Researcher: This site poses a mixed chemical problem: a binder has to cover exposed hydrophobic side chains while accommodating the glutamates and lysines among them. The target is the putative Se/S carrier protein-like domain-containing protein from Clostridiaceae, possibly a single domain of it, and the binder is a nanobody.

Target: MQYGEGKFIIVFTSNYHAYYIEELLRRHNIDSIYKKAPRAIARSCNSAIYLSKEKDLHKALELIKQGKVPFQSVFEIHRYDKKIEYQKVLL

Starting nanobody: QVQLQESGGGLVQPGGSLRLSCAASGFWLILYAMSWVRQAPEKGLEWVSTISSAEGKTYYKDSVKGRFTVSRDNAKNTLYLQMNSLKPEDAAQYYCAREQYIYRGDDVTYKILRGQGTQVTVSS

The predicted pose of the binder on its target:
């Protein structure tokens, strides 16, 4: 498992919304990575927020709800020797 | 390693009550929609109830609505199914379940994460 790439991905419909949530996460001292979602789960070059801890994902989803911020989907990242799987988080 | 373990089944008379428990380890239940499903002998899996993640909205198969209640205790990371007014047709092996859609390249695979289940028997 690559610890620096996170364990969870929140995929957004707009770069503005992803950037806004990343800023809120910083204000709450939550580490995240802002970059494009993997093509396997987002074919429109969507922006995404990567998070490593369940606690951080839970807080991010609370902030999204409170701000009524649109998002597309949430995934877990699972890494094997030479394969990457994304498991959709059904909310 | 993620695991689900069901308990609380048993033998009950028609009209009786049981409370099923599902202990989760390796993940936080609050992050996922969770379901109860059941299987009678020589039948497929039948959906019973679902509780959504954050807001905890609950959904029920029509035949159990008003009799069964799904709930979650986040401090114990445990899912419950309170079953009241049990009927012979409710007899089954009950499983708590987390649906999984696994994306790998261009493929999507559907799987169900569940435990070994707990048996509910209704004598008549």
């Amino acid at each position: 498992m690559q610890y620096g790439e996170g364990k969870f991905i929140i995929v957004f419909t707009s770069n503005y919304h992803a950037y806004y949530i990343e800023e809120l996460l910083r204000r709450h001292n939550i580490d995240s990575i802002y970059k494009k979602a993997p093509r396997a789960i987002a074919r429109s070059c969507n922006s995404a927020i990567y998070l490593s801890k369940e606690k951080d994902l839970h807080k991010a989803l609370e902030l999204i709800k409170q701000g009524k911020v649109p998002f597309q989907s949430v995934f877990e990242i699972h890494r094997y020797d030479k394969k990457i799987e994304y498991q959709k988080v059904l909310l | 390693q993620v695991q689900l373990q069901e308990s609380g089944g048993g033998l009950v008379q028609p009209g009786g009550s049981l409370r099923l428990s599902c202990a989760a380890s390796g993940f936080w239940l609050i992050l996922y929609a969770m379901s109860w499903v059941r299987q009678a002998p020589e039948k497929g899996l039948e959906w019973v109830s679902t509780i959504s993640s954050a807001e905890g909205k609950t959904y029920y198969k029509d035949s159990v609505k008003g009799r069964f209640t799904v709930s979650r205790d986040n401090a114990k990371n445990t899912l419950y199914l309170q079953m009241n007014s049990l009927k012979p047709e409710d007899a089954a092996q009950y499983y708590c379940a987390r649906e999984q859609y696994i994306y790998r390249g261009d493929d999507v695979t559907y799987k169900i994460l569940r435990g070994q289940g707990t048996q509910v028997t209704v004598s008549s």

Modeller: All the structures and binding effects here are computed, not measured. Numbering runs sequentially along each chain rather than following an antibody scheme. Each step mutates the nanobody and is compared with the baseline, the best design so far.

Researcher: What happens with tryptophan 28 to arginine in CDR1 and tyrosine 103 to arginine in CDR3?

Modeller: The pair underperforms badly in silico, leaving no reliable pose. In the baseline, Trp28 lies against the target's helix at Glu54, Lys55 and His58, while Tyr103 meets target Ile41, Phe75 and Tyr86. Arginine probably replaces that aromatic packing poorly, though either mutation could be responsible.

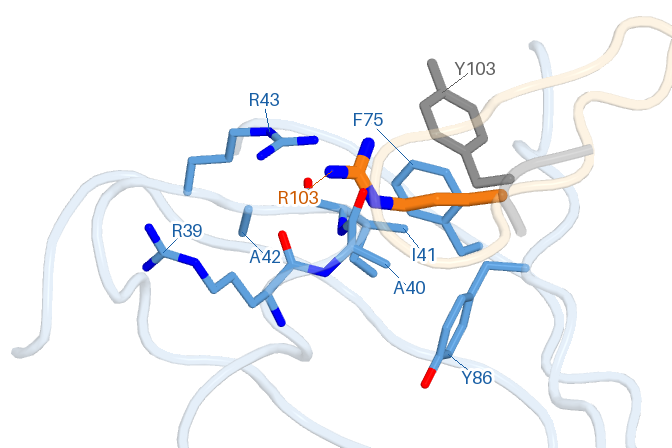
Tyrosine 103 to arginine is overlaid on the earlier pose, with the old side chain gray, the new one orange and target residues, including Ile41, Phe75 and Tyr86, blue. Only one of the repeated predictions is pictured each time, with dashes for its possible hydrogen bonds; the description keeps to bonds found in a majority of the models.

Researcher: And isoleucine 30 to valine, in CDR1?

Modeller: It performs about level with the baseline and is not kept. Both side chains touch target His58, so isoleucine's extra carbon seems dispensable.

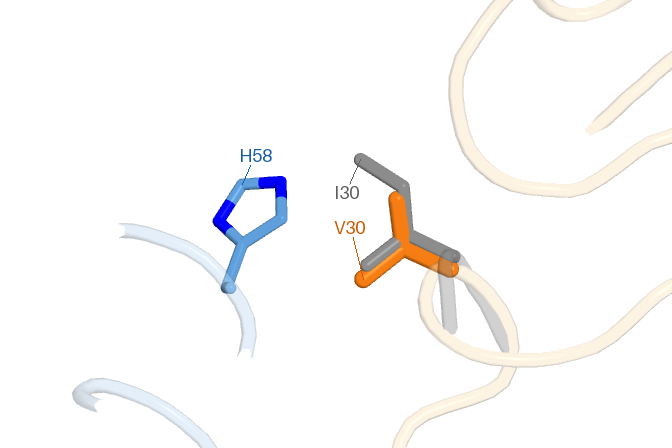
Isoleucine 30 to valine is shown beside target His58.

Researcher: What about glutamate 99 to serine, isoleucine 102 to leucine, tyrosine 103 to phenylalanine and glycine 105 to tyrosine, all in CDR3?

Modeller: This variant underperforms by a wide margin and cannot be placed with confidence. The original residues meet target Leu90, Glu85, the patch around Phe75 and, faintly, Ala40, respectively. Without a dependable structure, the damaging mutation is unclear.

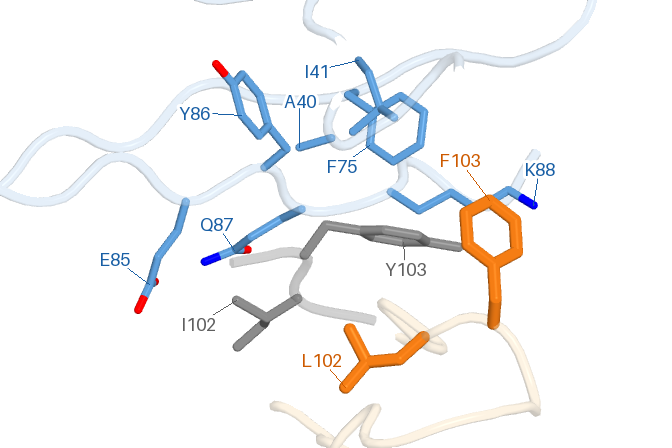
Tyrosine 103 to phenylalanine and isoleucine 102 to leucine are overlaid on the earlier pose near target Phe75, Glu85 and Tyr86.

Researcher: How do leucine 31 to aspartate in CDR1 and serine 52 to asparagine in CDR2 fare?

Modeller: They underperform severely, with no trustworthy pose. The binder's Leu31 nestles against target Glu54, Leu57 and His58, whereas its Ser52 only grazes target Leu91. Putting a carboxylate beside a leucine and a glutamate is the likelier problem, but this step does not isolate it.

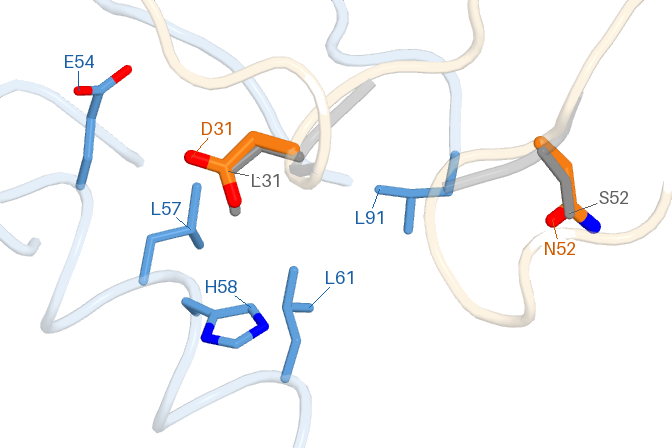
Leucine 31 to aspartate and serine 52 to asparagine are overlaid on the earlier pose near target Glu54, Leu57 and Leu91.

Researcher: What does alanine 54 to leucine do in CDR2?

Modeller: It outperforms in silico and becomes the baseline. Alanine makes no consistent contact, while leucine reaches Leu61 on the target's helix. The added hydrophobic contact plausibly explains the gain, even though binder Trp28 loses its packing against target His58.

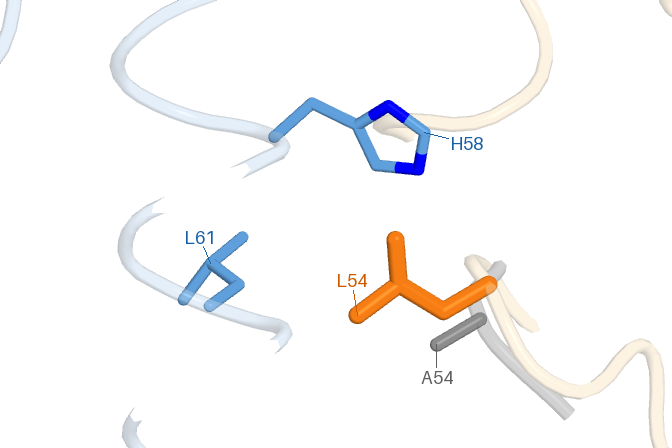
Alanine 54 to leucine is shown with target His58 and Leu61.

Researcher: And next door, serine 53 to leucine?

Modeller: That mutation alone underperforms heavily, and the pose becomes uncertain. The serine sits against the target's terminal Leu91, so there may be too little room for leucine.

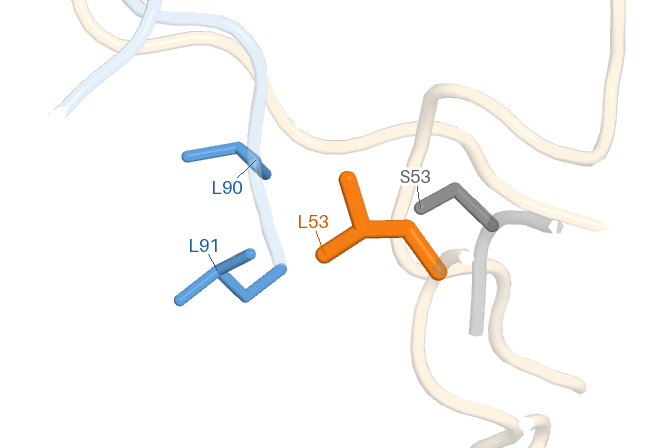
Serine 53 to leucine is shown with target Leu90 and Leu91.

Researcher: Suppose a step combines tyrosine 32 to phenylalanine, serine 53 to tyrosine, isoleucine 102 to arginine and tyrosine 103 to phenylalanine?

Modeller: The combination greatly underperforms and yields no convincing complex. Phenylalanine lacks the hydroxyl with which CDR1's Tyr32 can hydrogen-bond to target Glu76, and position 53 again gains bulk. Either could matter, as could the CDR3 mutations facing target Glu85 and Tyr86.

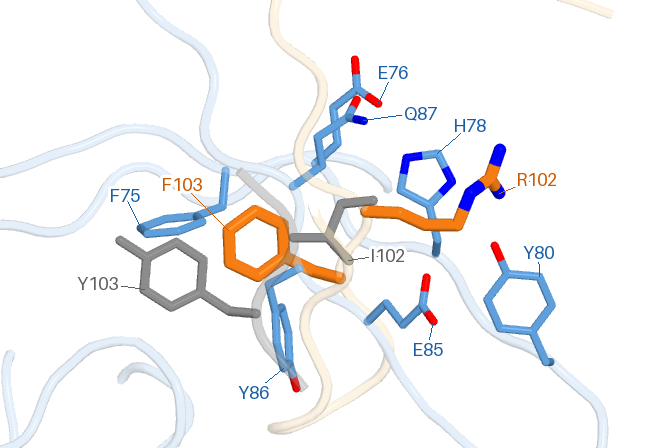
Tyrosine 103 to phenylalanine and isoleucine 102 to arginine are overlaid on the earlier pose near target Phe75, Glu85 and Tyr86.

Researcher: What about leucine 31 to isoleucine, tyrosine 32 to methionine, glutamate 55 to aspartate and glycine 105 to alanine?

Modeller: Together they underperform. On the binder, Ile31 keeps the helix contacts and Ala105 remains peripheral. Met32 still touches target Val89 but loses the hydrogen bond to Glu76, and the shorter Asp55 in CDR2 gives up a salt bridge to target Lys65. Those polar losses may account for the decline.

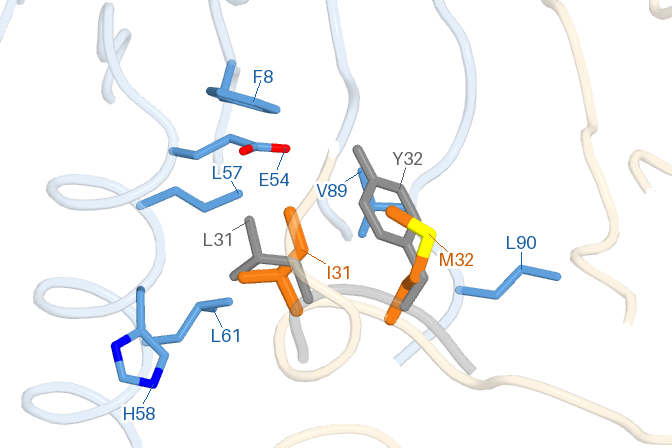
Leucine 31 to isoleucine and tyrosine 32 to methionine are shown with target Leu57, His58 and Val89.

Researcher: How about tryptophan 28 to methionine with tyrosine 32 to arginine?

Modeller: This pair outperforms in silico, and both are carried forward. Met28 keeps the backbone hydrogen bond to target Glu54 and lies against Glu54 and His58. Arg32 retains contact with target Val89 and trades tyrosine's hydrogen bond for salt bridges to both Glu54 and Glu76. That charge pairing may drive the gain, although the mutations are not separated. Meanwhile, binder Arg98 loses its bridge to target Glu76, and binder Leu54 leaves target Leu61.

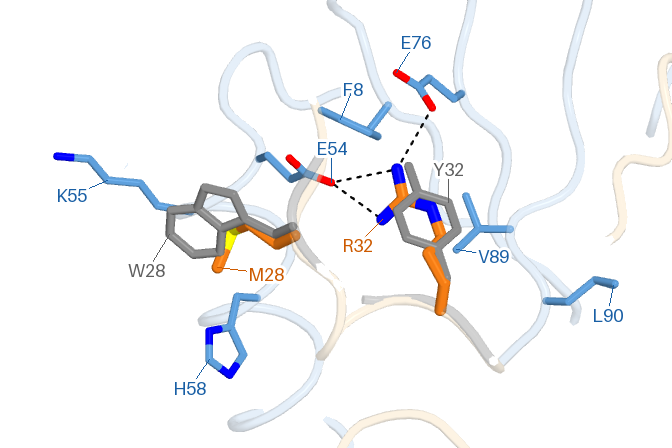
Tyrosine 32 to arginine and tryptophan 28 to methionine are shown with target Glu54, His58, Glu76 and Val89.

Researcher: And leucine 29 to isoleucine in CDR1, with lysine 57 to threonine in CDR2?

Modeller: The prediction hardly moves, so the baseline stays. Neither position engages the target steadily, before or after.

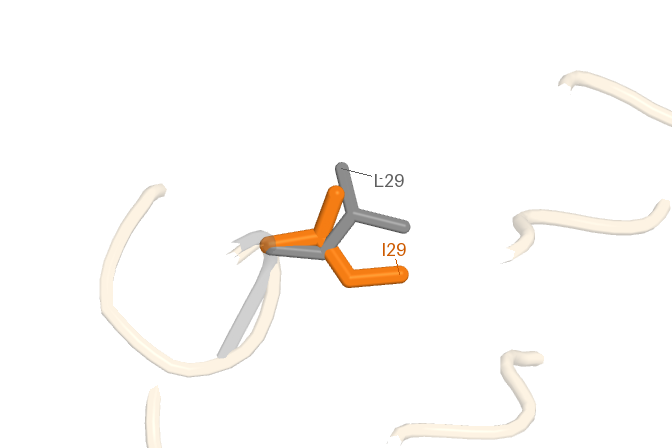
Leucine 29 to isoleucine is shown with no target residue close enough to draw.

Researcher: What comes of isoleucine 30 to valine, serine 53 to glycine, glutamate 99 to leucine and tyrosine 101 to glutamate?

Modeller: The set outperforms, and all four enter the baseline. In CDR3, Leu99 settles against target Leu90, which the glutamate only skims. Glu101 keeps the backbone hydrogen bond to target Lys88 and shifts its packing from Leu90 to that lysine, a reasonable charge match. Val30 still meets target His58. Gly53 gives up serine's hydrogen bonds and packing with target Leu91, but binder Leu54 now covers that residue. Better burial of the target's terminal leucines is a plausible explanation, with no single mutation earning the credit.

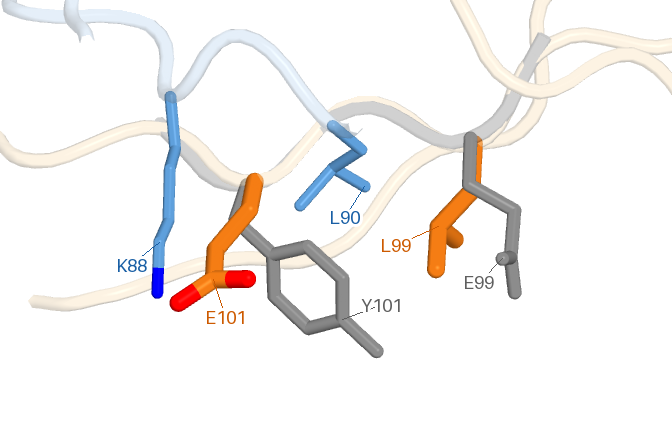
Tyrosine 101 to glutamate and glutamate 99 to leucine are shown with target Lys88 and Leu90.

Researcher: What does leucine 54 to valine do?

Modeller: Valine underperforms in silico. It scarcely reaches target Leu91, where leucine makes close contact. Together with the alanine comparison, this suggests that the position needs hydrophobic reach.

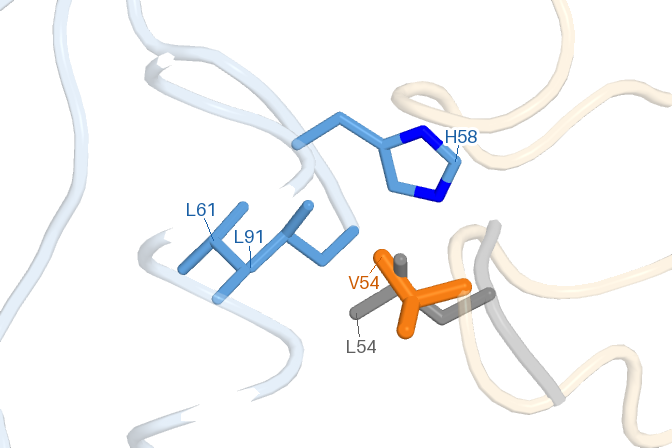
Leucine 54 to valine is shown with target His58, Leu61 and Leu91.

Researcher: And phenylalanine 27 to tyrosine, arginine 32 to serine, leucine 99 to glycine and glycine 105 to glutamate?

Modeller: These underperform by a large margin. Ser32 loses both salt bridges and the contact with target Val89, while Gly99 has no side chain to cover target Leu90. Binder Arg98 and Gln100 also lose their hydrogen bonds to target Gln87. Positions 27 and 105 stay marginal, so the two shortened side chains are the likelier causes.

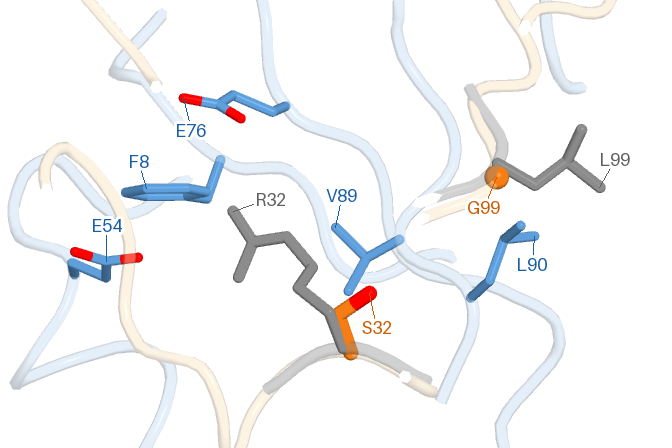
Arginine 32 to serine and leucine 99 to glycine are shown with target Glu54, Glu76, Val89 and Leu90.

Researcher: How does arginine 104 to tyrosine fare in CDR3?

Modeller: It roughly matches the baseline and is not adopted. Arginine forms a salt bridge with target Glu85 but sits near the positive Lys83. Tyrosine rests against both, so new packing and reduced repulsion may offset the lost bridge.

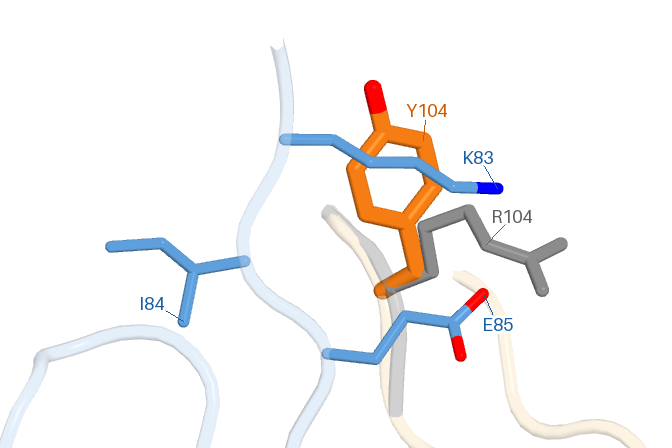
Arginine 104 to tyrosine is shown with target Lys83, Ile84 and Glu85.

Researcher: What about isoleucine 102 to leucine with arginine 104 to proline?

Modeller: In silico, the pair underperforms. Leu102 keeps contact with target Glu85 and adds Gln87, but Pro104 loses arginine's contacts without replacing them. Proline may also constrain the loop unfavorably.

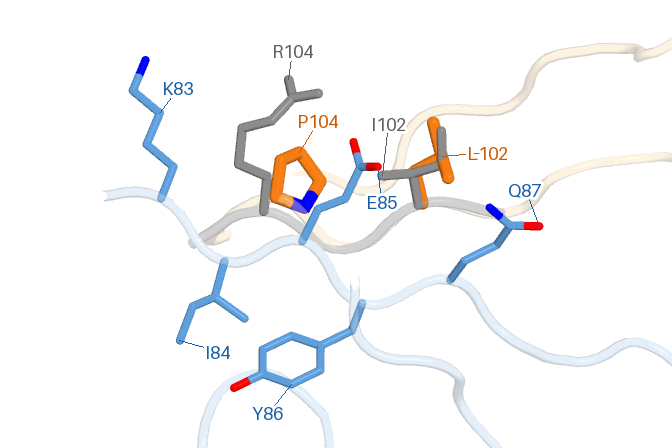
Isoleucine 102 to leucine and arginine 104 to proline are shown with target Lys83, Glu85 and Gln87.

Researcher: And arginine 32 to lysine, alanine 33 to valine, glycine 53 to threonine and arginine 104 to glutamate?

Modeller: That variant underperforms sharply, with no credible placement. Branched side chains might crowd binder position 33, whose backbone pairs with target Leu90, or position 53 beside target Leu91. Glu104 would also face the target's acidic Glu85. Whether lysine alone could serve at position 32 remains open.

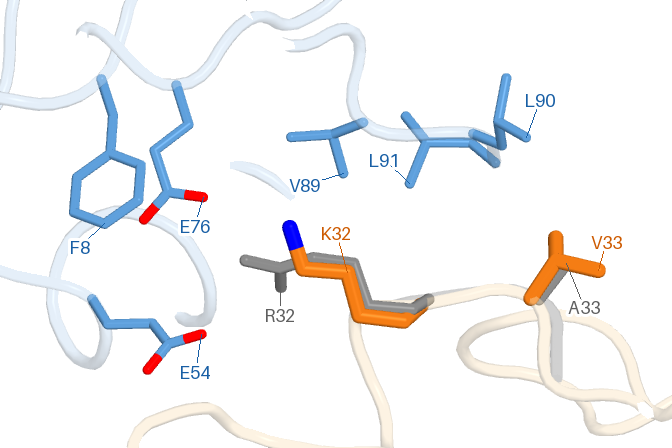
Arginine 32 to lysine and alanine 33 to valine are overlaid on the earlier pose near target Glu54, Glu76 and Leu90.

Researcher: What follows from glycine 53 to valine, leucine 99 to tryptophan, arginine 104 to aspartate and glycine 105 to tyrosine?

Modeller: They greatly underperform. Val53 gains contact with target Leu91 as binder Leu54 loses it, and Trp99, despite its size, only brushes target Leu90. Asp104 forfeits the bridge to target Glu85, binder Arg32 slips off target Val89, and binder Tyr105 adds little contact. The added bulk seems to disturb the fit around the target's tail.

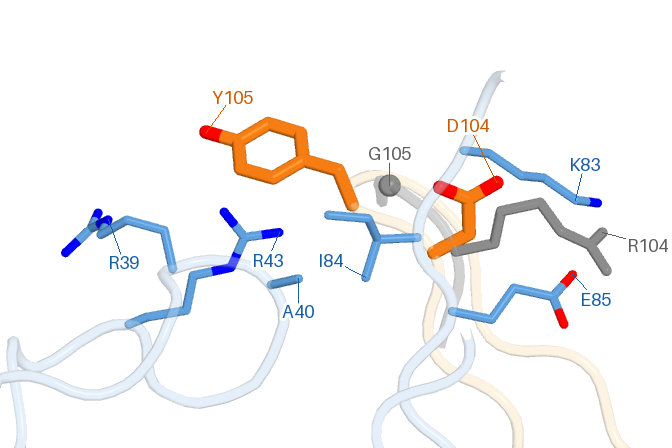
Arginine 104 to aspartate and glycine 105 to tyrosine are shown with target Ala40, Arg43, Lys83 and Glu85.

Researcher: Which design is best overall?

Modeller: It is the one carrying Met28, Val30, Arg32, Gly53, Leu54, Leu99 and Glu101. It far outperforms the starting nanobody in silico, and its interface is predicted with confidence.

Final nanobody: QVQLQESGGGLVQPGGSLRLSCAASGFMLVLRAMSWVRQAPEKGLEWVSTISGLEGKTYYKDSVKGRFTVSRDNAKNTLYLQMNSLKPEDAAQYYCARLQEIYRGDDVTYKILRGQGTQVTVSS

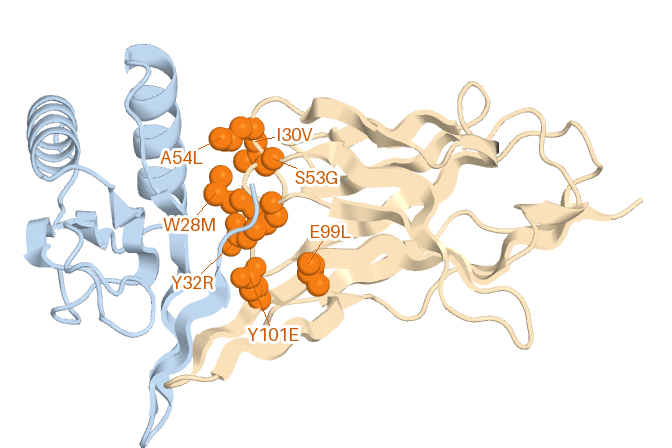
The final complex is shown with the target pale blue, the binder pale orange and side chains that differ from the start as orange spheres.

Researcher: So what does this target want from a binder?

Modeller: In CDR1, the predictions favor hydrophobic side chains at 28, 30 and 31 against the target's helix, and arginine at 32 between target Glu54 and Glu76. They favor a small residue at binder position 53, with leucines at 54 and 99 covering target Leu91 and Leu90. Backbone hydrogen bonds from binder positions 33, 101 and 103 hold the target's last strand and tail, while Tyr103 covers the patch around target Phe75. Position 104 accepts arginine or tyrosine.

The clearest things to avoid are bulk at 53 and a shorter side chain at 54. Less directly, combined mutations argue against charge at 28, 31 or 103, tiny residues at 32 or 99, and proline or an acid at 104.